The binder covered a surface of its target, a GNAT family acetyltransferase from Pseudomonadota, where a helix bearing both hydrophobic and charged side chains lay beside several β-strands and loops rich in aromatic residues.

Target sequence: MTSRRTTAPFRSYKPSDRDWIIRANVRHYERIDGFDPSFAEAVSKALDLLEERIDDDTSKFLIAEAGEIRRPVGCVFFSTERAAVGRLRLFYLEEPFRGLGIGRQMIEDLIGHAKTHDFEKILVSTFDRHEAACRLYRKLGFREMAKEPATAFGQLMFQIDFEKTLPDHPQ

Starting sequence of the 66-residue minibinder: MLTKEELKELERIGIELYEAKGFTEATKELKKIFEKVKKENKEDKEKREQLDQLFGAIAFILALDP

This is the structural model for those sequences.
């Protein structure tokens, strides 16, 4: 007799989401991963670069919403890096919404978007300590291309570079 | 310690390289620049460690996802 909730609705990123993205990332990475305070400025600069591409027809910047007020709870962005090659950025999901399939659905939506736009590859580069994201990328057919030491925000980690090849191009 | 001018210049170079050629090629070229600057400061361990941190921060700004 339990009712099941549907998947969280996804919508396009709007400039009003900027502050939420910065605060959510800062709260998570500074409090949990021990990143130093320079991280907030880095997130802001990353968003500046992504927003330069927001109007490209190949860009797809997702916000996941949940709850009765439909507030943002997650994001992930897709943009073109070079011809036929896209990149995933800023994959984040608030802890209470993890393990419910929402992250998988967001990434699958962007994989479908890339296929529709005739992309040949999708790239993502991330830190190894984000084990759930790395497991999800592997499950969705991303392959590890490189793993190198990385030092950032007061932390020593490994950068993992993932690539997914899109095998079917429309003729 | 790195000066504000040094920080901004290296960051600007990274962004320009990224915009011209994408993450992989930009970080290869940027790494060469960082290694050269590190060699020019071989007696300053603190500055070399700051350069490593700065490279990681620029890589995040360009494309590295947390």
């Amino acid at each position: 007799m339990t009712s099941r909730r549907t998947t969280a609705p996804f919508r396009s990123y709007k400039p009003s989401d900027r502050d939420w993205i910065i605060r959510a990332n800062v709260r998570h990475y500074e409090r949990i991963d021990g990143f130093d305070p320079s991280f907030a400025e880095a997130v802001s600069k990353a968003l500046d670069l992504l927003e330069e591409r927001i109007d490209d027809d190949t860009s797809k910047f997702l916000i996941a919403e949940a709850g009765e007020i439909r507030r943002p709870v997650g994001c992930v962005f897709f943009s073109t890096e070079r011809a036929a090659v896209g990149r995933l950025r800023l994959f984040y999901l608030e802890e209470p919404f993890r393990g419910l399939g929402i992250g998988r659905q967001m990434i699958e939506d962007l994989i479908g978007h890339a296929k529709t736009h005739d992309f040949e590859k999708i790239l993502v580069s991330t830190f190894d300590r984000h084990e759930a994201a790395c497991r999800l990328y592997r499950k969705l057919g991303f392959r590890e291309m490189a793993k190198e030491p990385a030092t950032a925000f007061g932390q020593l980690m490994f950068q993992i570079d993932f690539e997914k090849t899109l095998p079917d191009h429309p003729q | 310690m790195l000066t504000k001018e040094e920080l901004k210049e290296l960051e600007r170079i990274g962004i320009e390289l990224y915009e011209a050629k994408g993450f992989t090629e930009a970080t290869k070229e940027l790494k060469k620049i960082f290694e050269k600057v590190k060699k020019e400061n071989k007696e300053d361990k603190e500055k070399r460690e700051q350069l490593d941190q700065l490279f990681g921060a620029i890589a995040f700004i360009l494309a590295l996802d947390p």

All structures and binding effects described here were computed, and none was measured. Each step altered the parent sequence, meaning the best design up to that point.

## Step 1: F23->K

F23, in the binder's second helix, lay against target R87 and S125, with a backbone hydrogen bond to E81. With lysine there, predicted affinity was lower, and the parent sequence was kept. K23 still touched target R87 and formed a salt bridge with D161, which apparently did not make up for losing the ring.

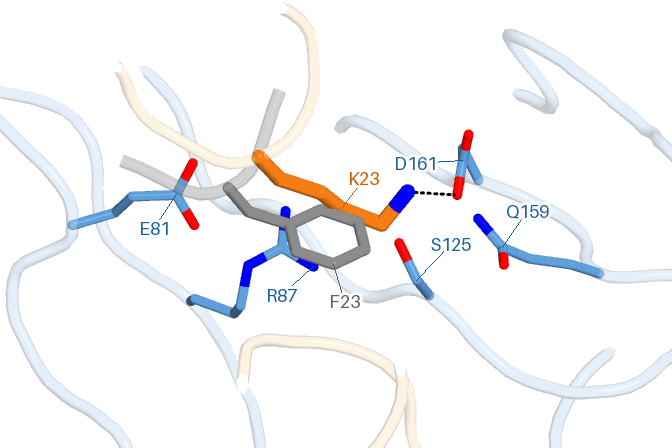
F23->K near target E81, R87, S125 and D161, with the old side chain gray, the new one orange and target residues blue. Only one of the repeated predictions is pictured each time, with dashes for its possible hydrogen bonds; the text goes by what most predictions agree on, which may be fewer bonds.

## Step 2: Q53->S + L64->S

Binder Q53, in the third helix, touched target T151 and A152 and hydrogen-bonded to the backbone of F153 and G154. L64, in the binder's tail, rested on target S125, T126, F127 and Q159. The predicted effect was strongly negative, and the pair was dropped. The variant could not be placed reliably. Serine may have been too small at either site.

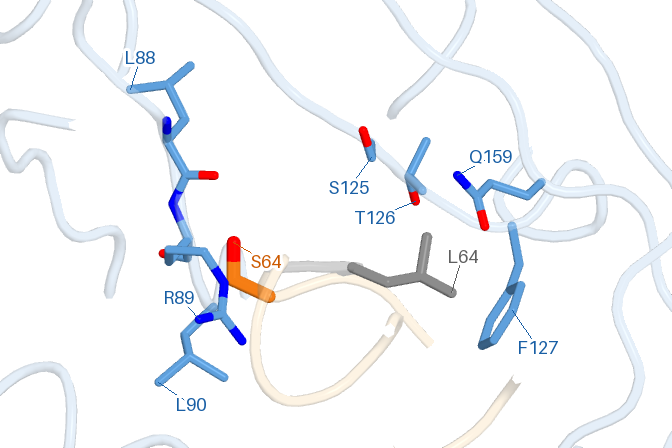
L64->S overlaid on the earlier design's pose, with target S125, T126, F127 and Q159.

## Step 3: F23->M

Methionine replaced the binder ring that lay on target R87 and S125. The variant was predicted to bind far more weakly, so F23 stayed. No dependable binding mode emerged, hinting that a flexible hydrophobic chain could not stand in for a flat ring.

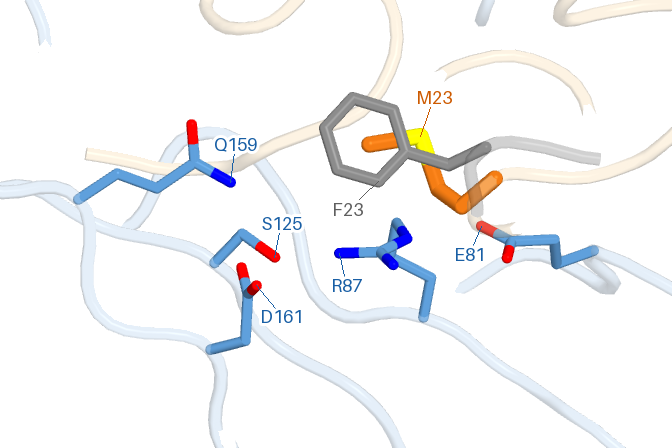
F23->M overlaid on the earlier design's pose, with target E81, R87 and S125.

## Step 4: F23->Y + A59->N

The binder ring beside target R87 gained a hydroxyl, while third-helix A59, which had no steady target contact, became asparagine. Predicted affinity was higher, and this became the parent sequence. Y23 stayed against target R87 and hydrogen-bonded to Q159, which binder N59 only grazed. Elsewhere, binder K31 gained a salt bridge with target E148, while binder I15 left target L49. Keeping the ring while adding a polar tip plausibly helped, though neither substitution was tested alone.

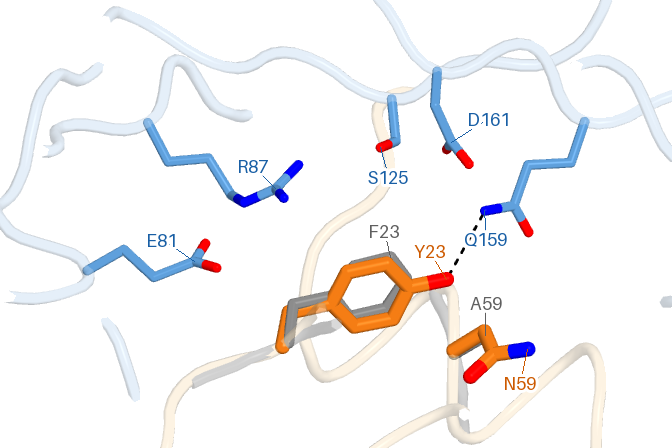
F23->Y + A59->N with target E81, R87, S125 and Q159.

## Step 5: E11->G + D65->H

E11, in the binder's first helix, formed a salt bridge with target K45. Binder D65, in the tail, hydrogen-bonded to target Y137 and the backbone of L90, F91 and S125. The pair was predicted to be very harmful and was discarded. Its placement was too uncertain to read contacts from, but losing either carboxylate could have broken polar anchoring.

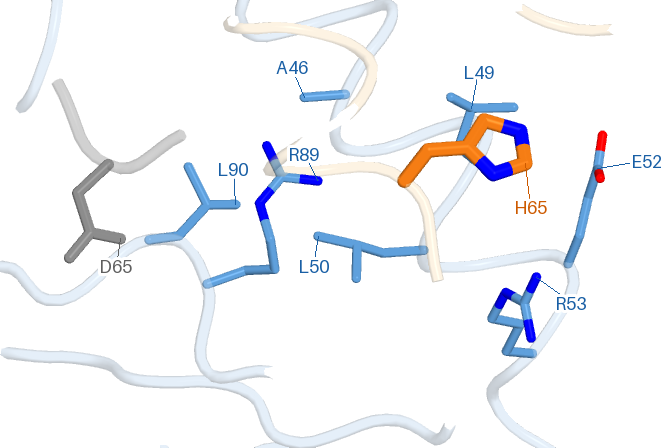
D65->H overlaid on the earlier design's pose, with target L49, L50, R89 and L90.

## Step 6: L64->Q

Binder L64 sat against target S125, T126, F127 and Q159, its backbone now bonded to R89. Predicted affinity was much lower with glutamine, and leucine was retained. The model gave no trustworthy arrangement of the complex. Since glutamine is of similar size, its polarity was the likelier problem.

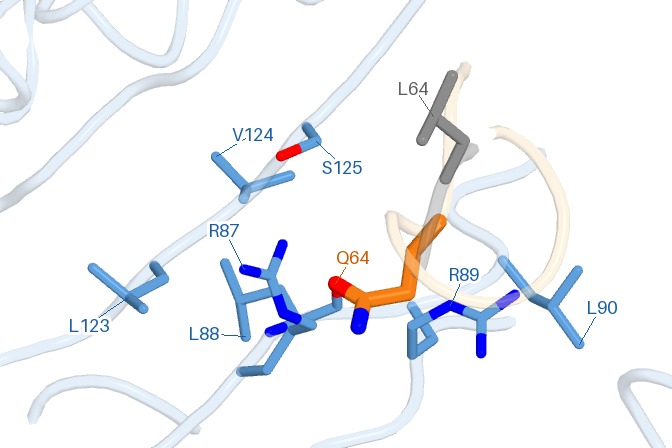
L64->Q overlaid on the earlier design's pose, with target R87, R89, L90 and S125.

## Step 7: G22->K + A63->G

Binder G22, in the loop after the first helix, just brushed target E81. Binder A63 touched target R87 and made a backbone hydrogen bond to R89. This variant was far inferior by the score and was set aside. It had no clear docking position. Glycine allows turns that other residues resist, so lysine may have strained the loop, but this step could not separate the substitutions.

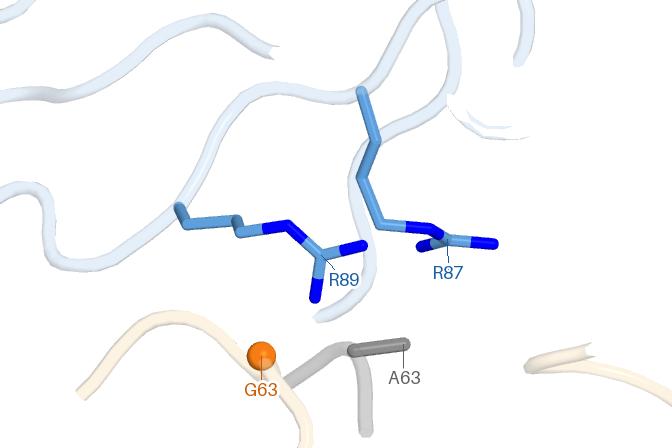
A63->G with target R87 and R89.

## Step 8: P66->I

The binder's terminal P66 lay against target Y29 and F39, with backbone hydrogen bonds to Y29 and H130. Isoleucine was predicted to be helpful and entered the parent sequence. It kept the packing and the bond to target H130, and also reached N25 and L90. A branched hydrophobic side chain probably filled this partly aromatic patch better than proline did.

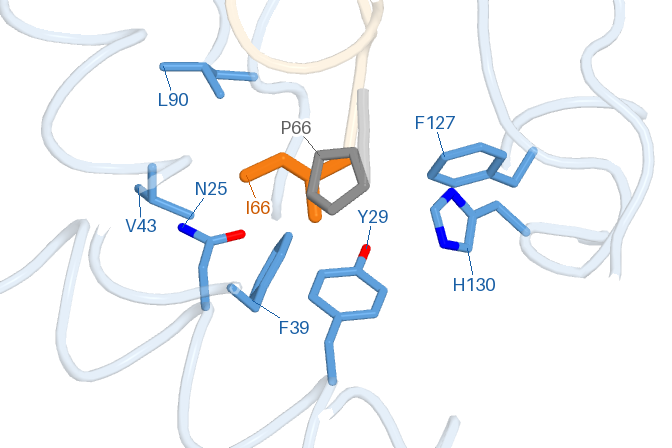
P66->I with target N25, Y29, F39, L90 and H130.

## Step 9: Y23->E + F60->I

Binder Y23 engaged target R87 and Q159, while F60, in the third helix, nestled among target F39, A42, V43 and F153. The predicted effect was strongly negative, leaving the parent sequence unchanged. No reliable complex was obtained. The loss of aromatic packing at either site, or both, was a plausible cause.

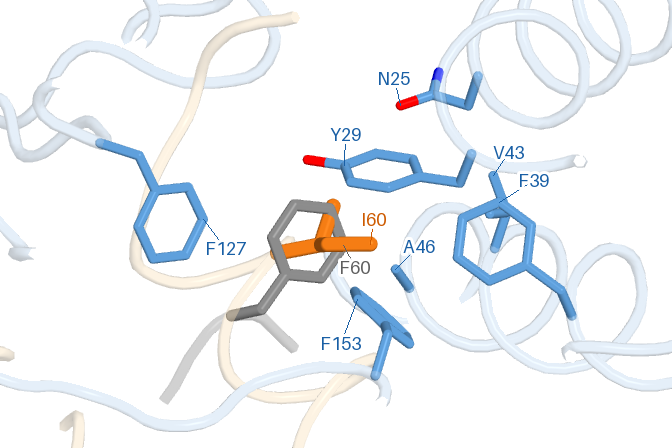
F60->I with target F39, V43 and F153.

## Step 10: N59->S + L64->N

Binder N59 lightly touched target Q159, and binder L64 occupied its site on target S125, T126, F127 and Q159. The variant was predicted to bind much more weakly and was not kept. N64 lay instead against target L50, R89 and L90, and binder T24 lost its hydrogen bonds to target E81. As in step 6, a polar amide seemed a poor replacement for leucine, although S59 may have contributed.

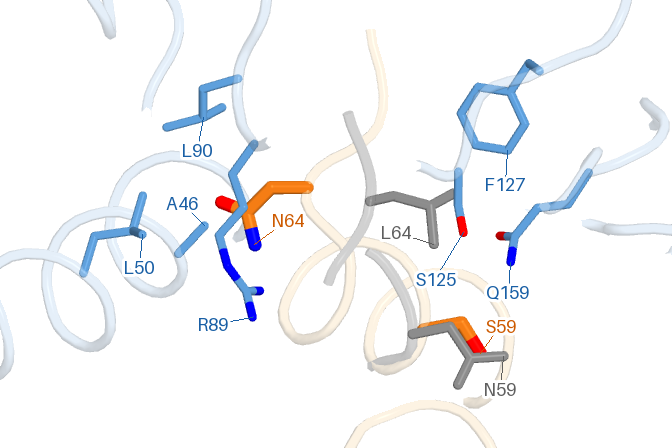
N59->S + L64->N with target L50, R89, L90, F127 and Q159.

## Step 11: E19->M

Binder E19, in the first helix, sat close to the like-charged target E52. Methionine was predicted to be harmful, so glutamate remained. M19 only skimmed target L49, E52 and R53, and binder L64 lost its backbone bond to target R89. Removing a repulsion was evidently not enough, perhaps because a hydrophobic side chain found little to bury itself against at this charged edge.

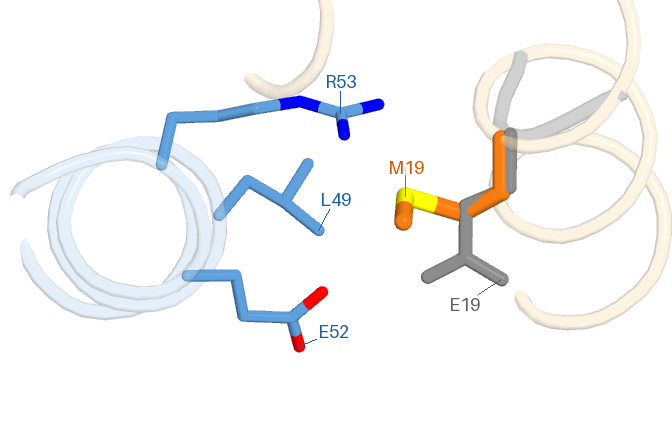
E19->M with target L49, E52 and R53.

## Step 12: N59->L + L64->E

Binder N59 made only glancing contact with target Q159, while binder L64 covered the target's strand surface around F127. Predicted affinity was far lower, and neither substitution was carried forward. E64 stayed on target S125 and F127 and even hydrogen-bonded to Q159, but binder T24 again lost its bonds to target E81. The new bond probably could not repay the cost of partly burying a charge, though L59 was not cleared of blame.

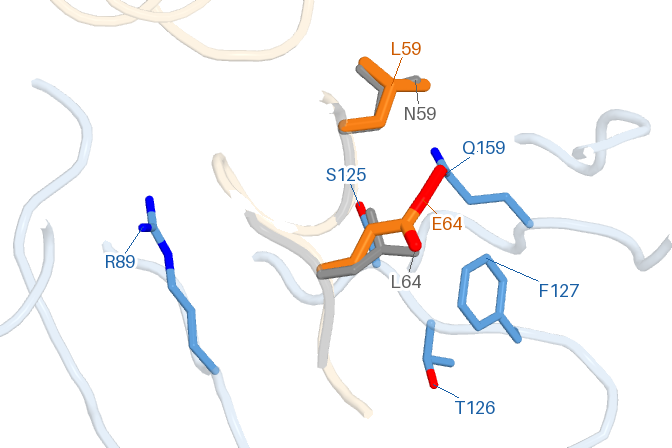
N59->L + L64->E with target S125, T126, F127 and Q159.

## Step 13: E11->G + A57->Q

Binder E11 paired with target K45, and binder A57, in the third helix, touched target F153. The result was inferior by the score, and the parent sequence stood. Q57 added contact with target A152 and a hydrogen bond to the F153 backbone, but binder Q53 lost its own bond there. G11 made no steady contact. The missing salt bridge, or glycine's tendency to loosen helices, may have tipped the balance.

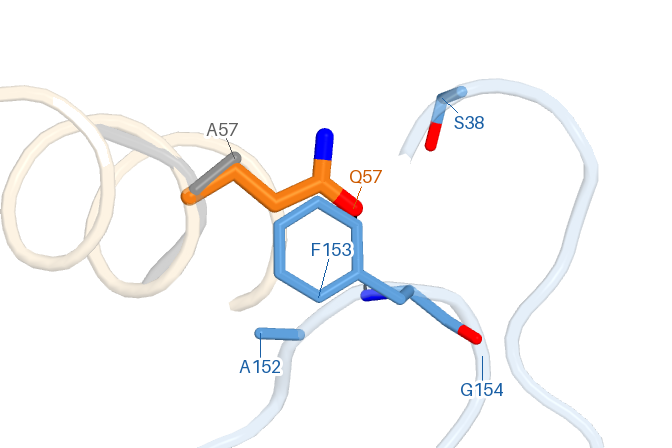
A57->Q with target A152, F153 and G154.

## Step 14: G56->F + D65->E

Binder G56 scarcely touched target T151 and A152. Binder D65 lay against target F91, V124 and T126 within its hydrogen-bond network. Together the substitutions were predicted to be very harmful and were dropped. The binder's position was unresolved. Phenylalanine may have lacked room, or glutamate may have been too long for the bonds that aspartate made.

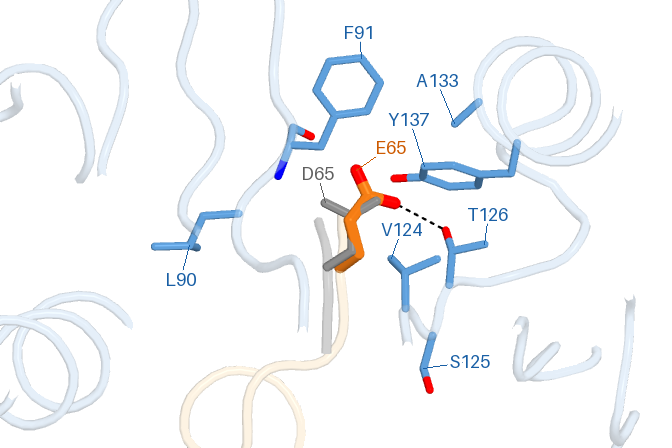
D65->E with target L90, F91, S125, T126 and Y137.

## Step 15: E19->R + A63->G

Binder E19 still faced target E52, and binder A63 contacted target R87 and R89. This variant was predicted to bind more tightly and became the parent sequence. R19 formed a salt bridge with target E52, whereas G63 made only faint contacts. Binder T24 and N59 gained hydrogen bonds to target R87 and Q159 respectively, while binder Q53 lost contacts with target T151, A152 and F153.

Turning repulsion into attraction was the likeliest benefit, though it was not isolated. The presence of G63 here also cast suspicion on K22 in step 7.

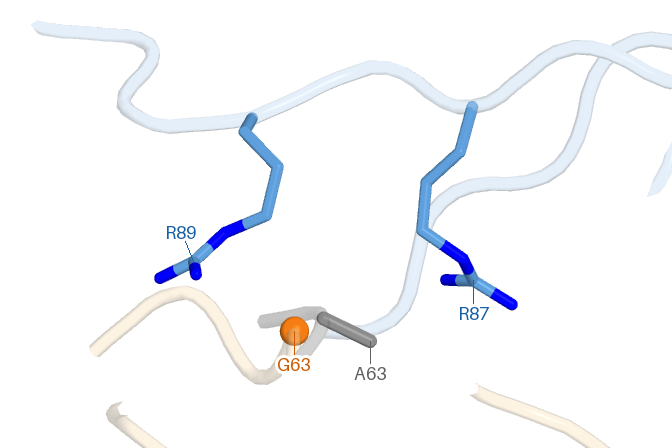
A63->G beside target R87 and R89.

## Step 16: I66->W

Binder I66 now rested on target F39, F127 and F153, its backbone bonded to H130. Tryptophan was predicted to be harmless but brought no clear gain, so isoleucine stayed. W66 additionally reached target Y29, I32, A152, Q155 and M157. The wider contact did not explain the unchanged outcome.

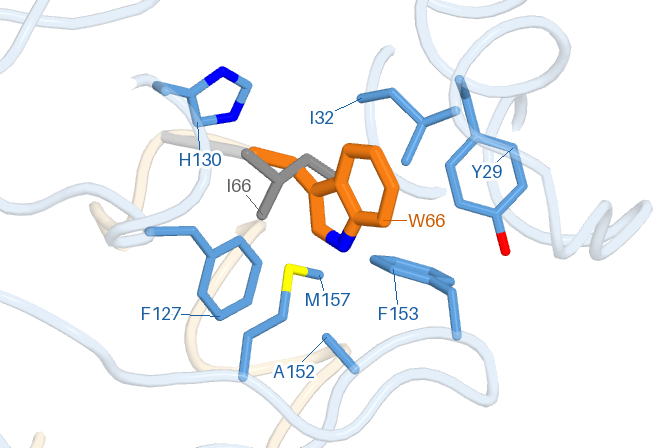
I66->W with target Y29, I32, F127, F153 and M157.

## Step 17: A57->H + I61->W

Binder A57 touched target F153, and binder I61, a helical turn away, lay on target A42 and K45. The predicted effect was negative, and the pair was not adopted. H57 hydrogen-bonded to the target F153 backbone, and W61 extended to target A46 and L49. However, binder E11 lost its packing against target K45, binder Y23 left target S125, and binder K31 lost its salt bridge to target E148. The added bulk may have nudged the binder out of position.

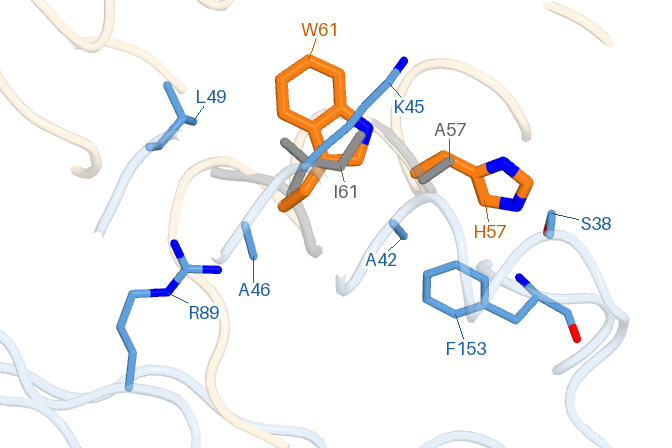
A57->H + I61->W with target A42, K45, A46, L49 and F153.

## The resulting design and what the target favored

The best design came from step 15 and carried E19->R + F23->Y + A59->N + A63->G + P66->I. Its predicted affinity was far higher than that of the start, and its interface was modelled with confidence.

Final sequence: MLTKEELKELERIGIELYRAKGYTEATKELKKIFEKVKKENKEDKEKREQLDQLFGAINFILGLDI

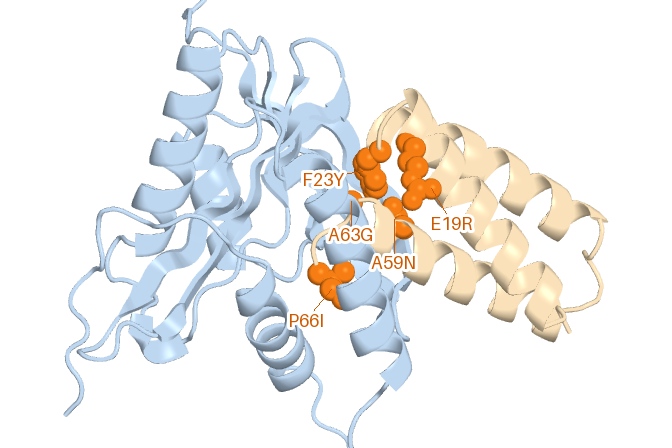
The whole final complex, with the target pale blue, the binder pale orange and side chains that differ from the start as orange spheres.

The predictions favored a binder whose tail lay closely along the target's strands. That meant leucine at binder position 64, against target F127, and a sizeable hydrophobic residue at binder position 66, where isoleucine sufficed. Binder D65, bonded to the target backbone at L90 and F91, and binder F60, among target F39, V43 and F153, also appeared central, although both were changed only in pairs.

Away from the tail, the predictions favored an aromatic ring at binder position 23 against target R87, with tyrosine able to reach Q159. The best design also matched charges, pairing binder E11, R19 and K31 with target K45, E52 and E148 respectively.

They argued against polar or charged residues at binder position 64, flexible chains in place of the ring at 23, methionine at 19, and added bulk at 57 and 61 together. Touching more of the target did not by itself raise predicted affinity.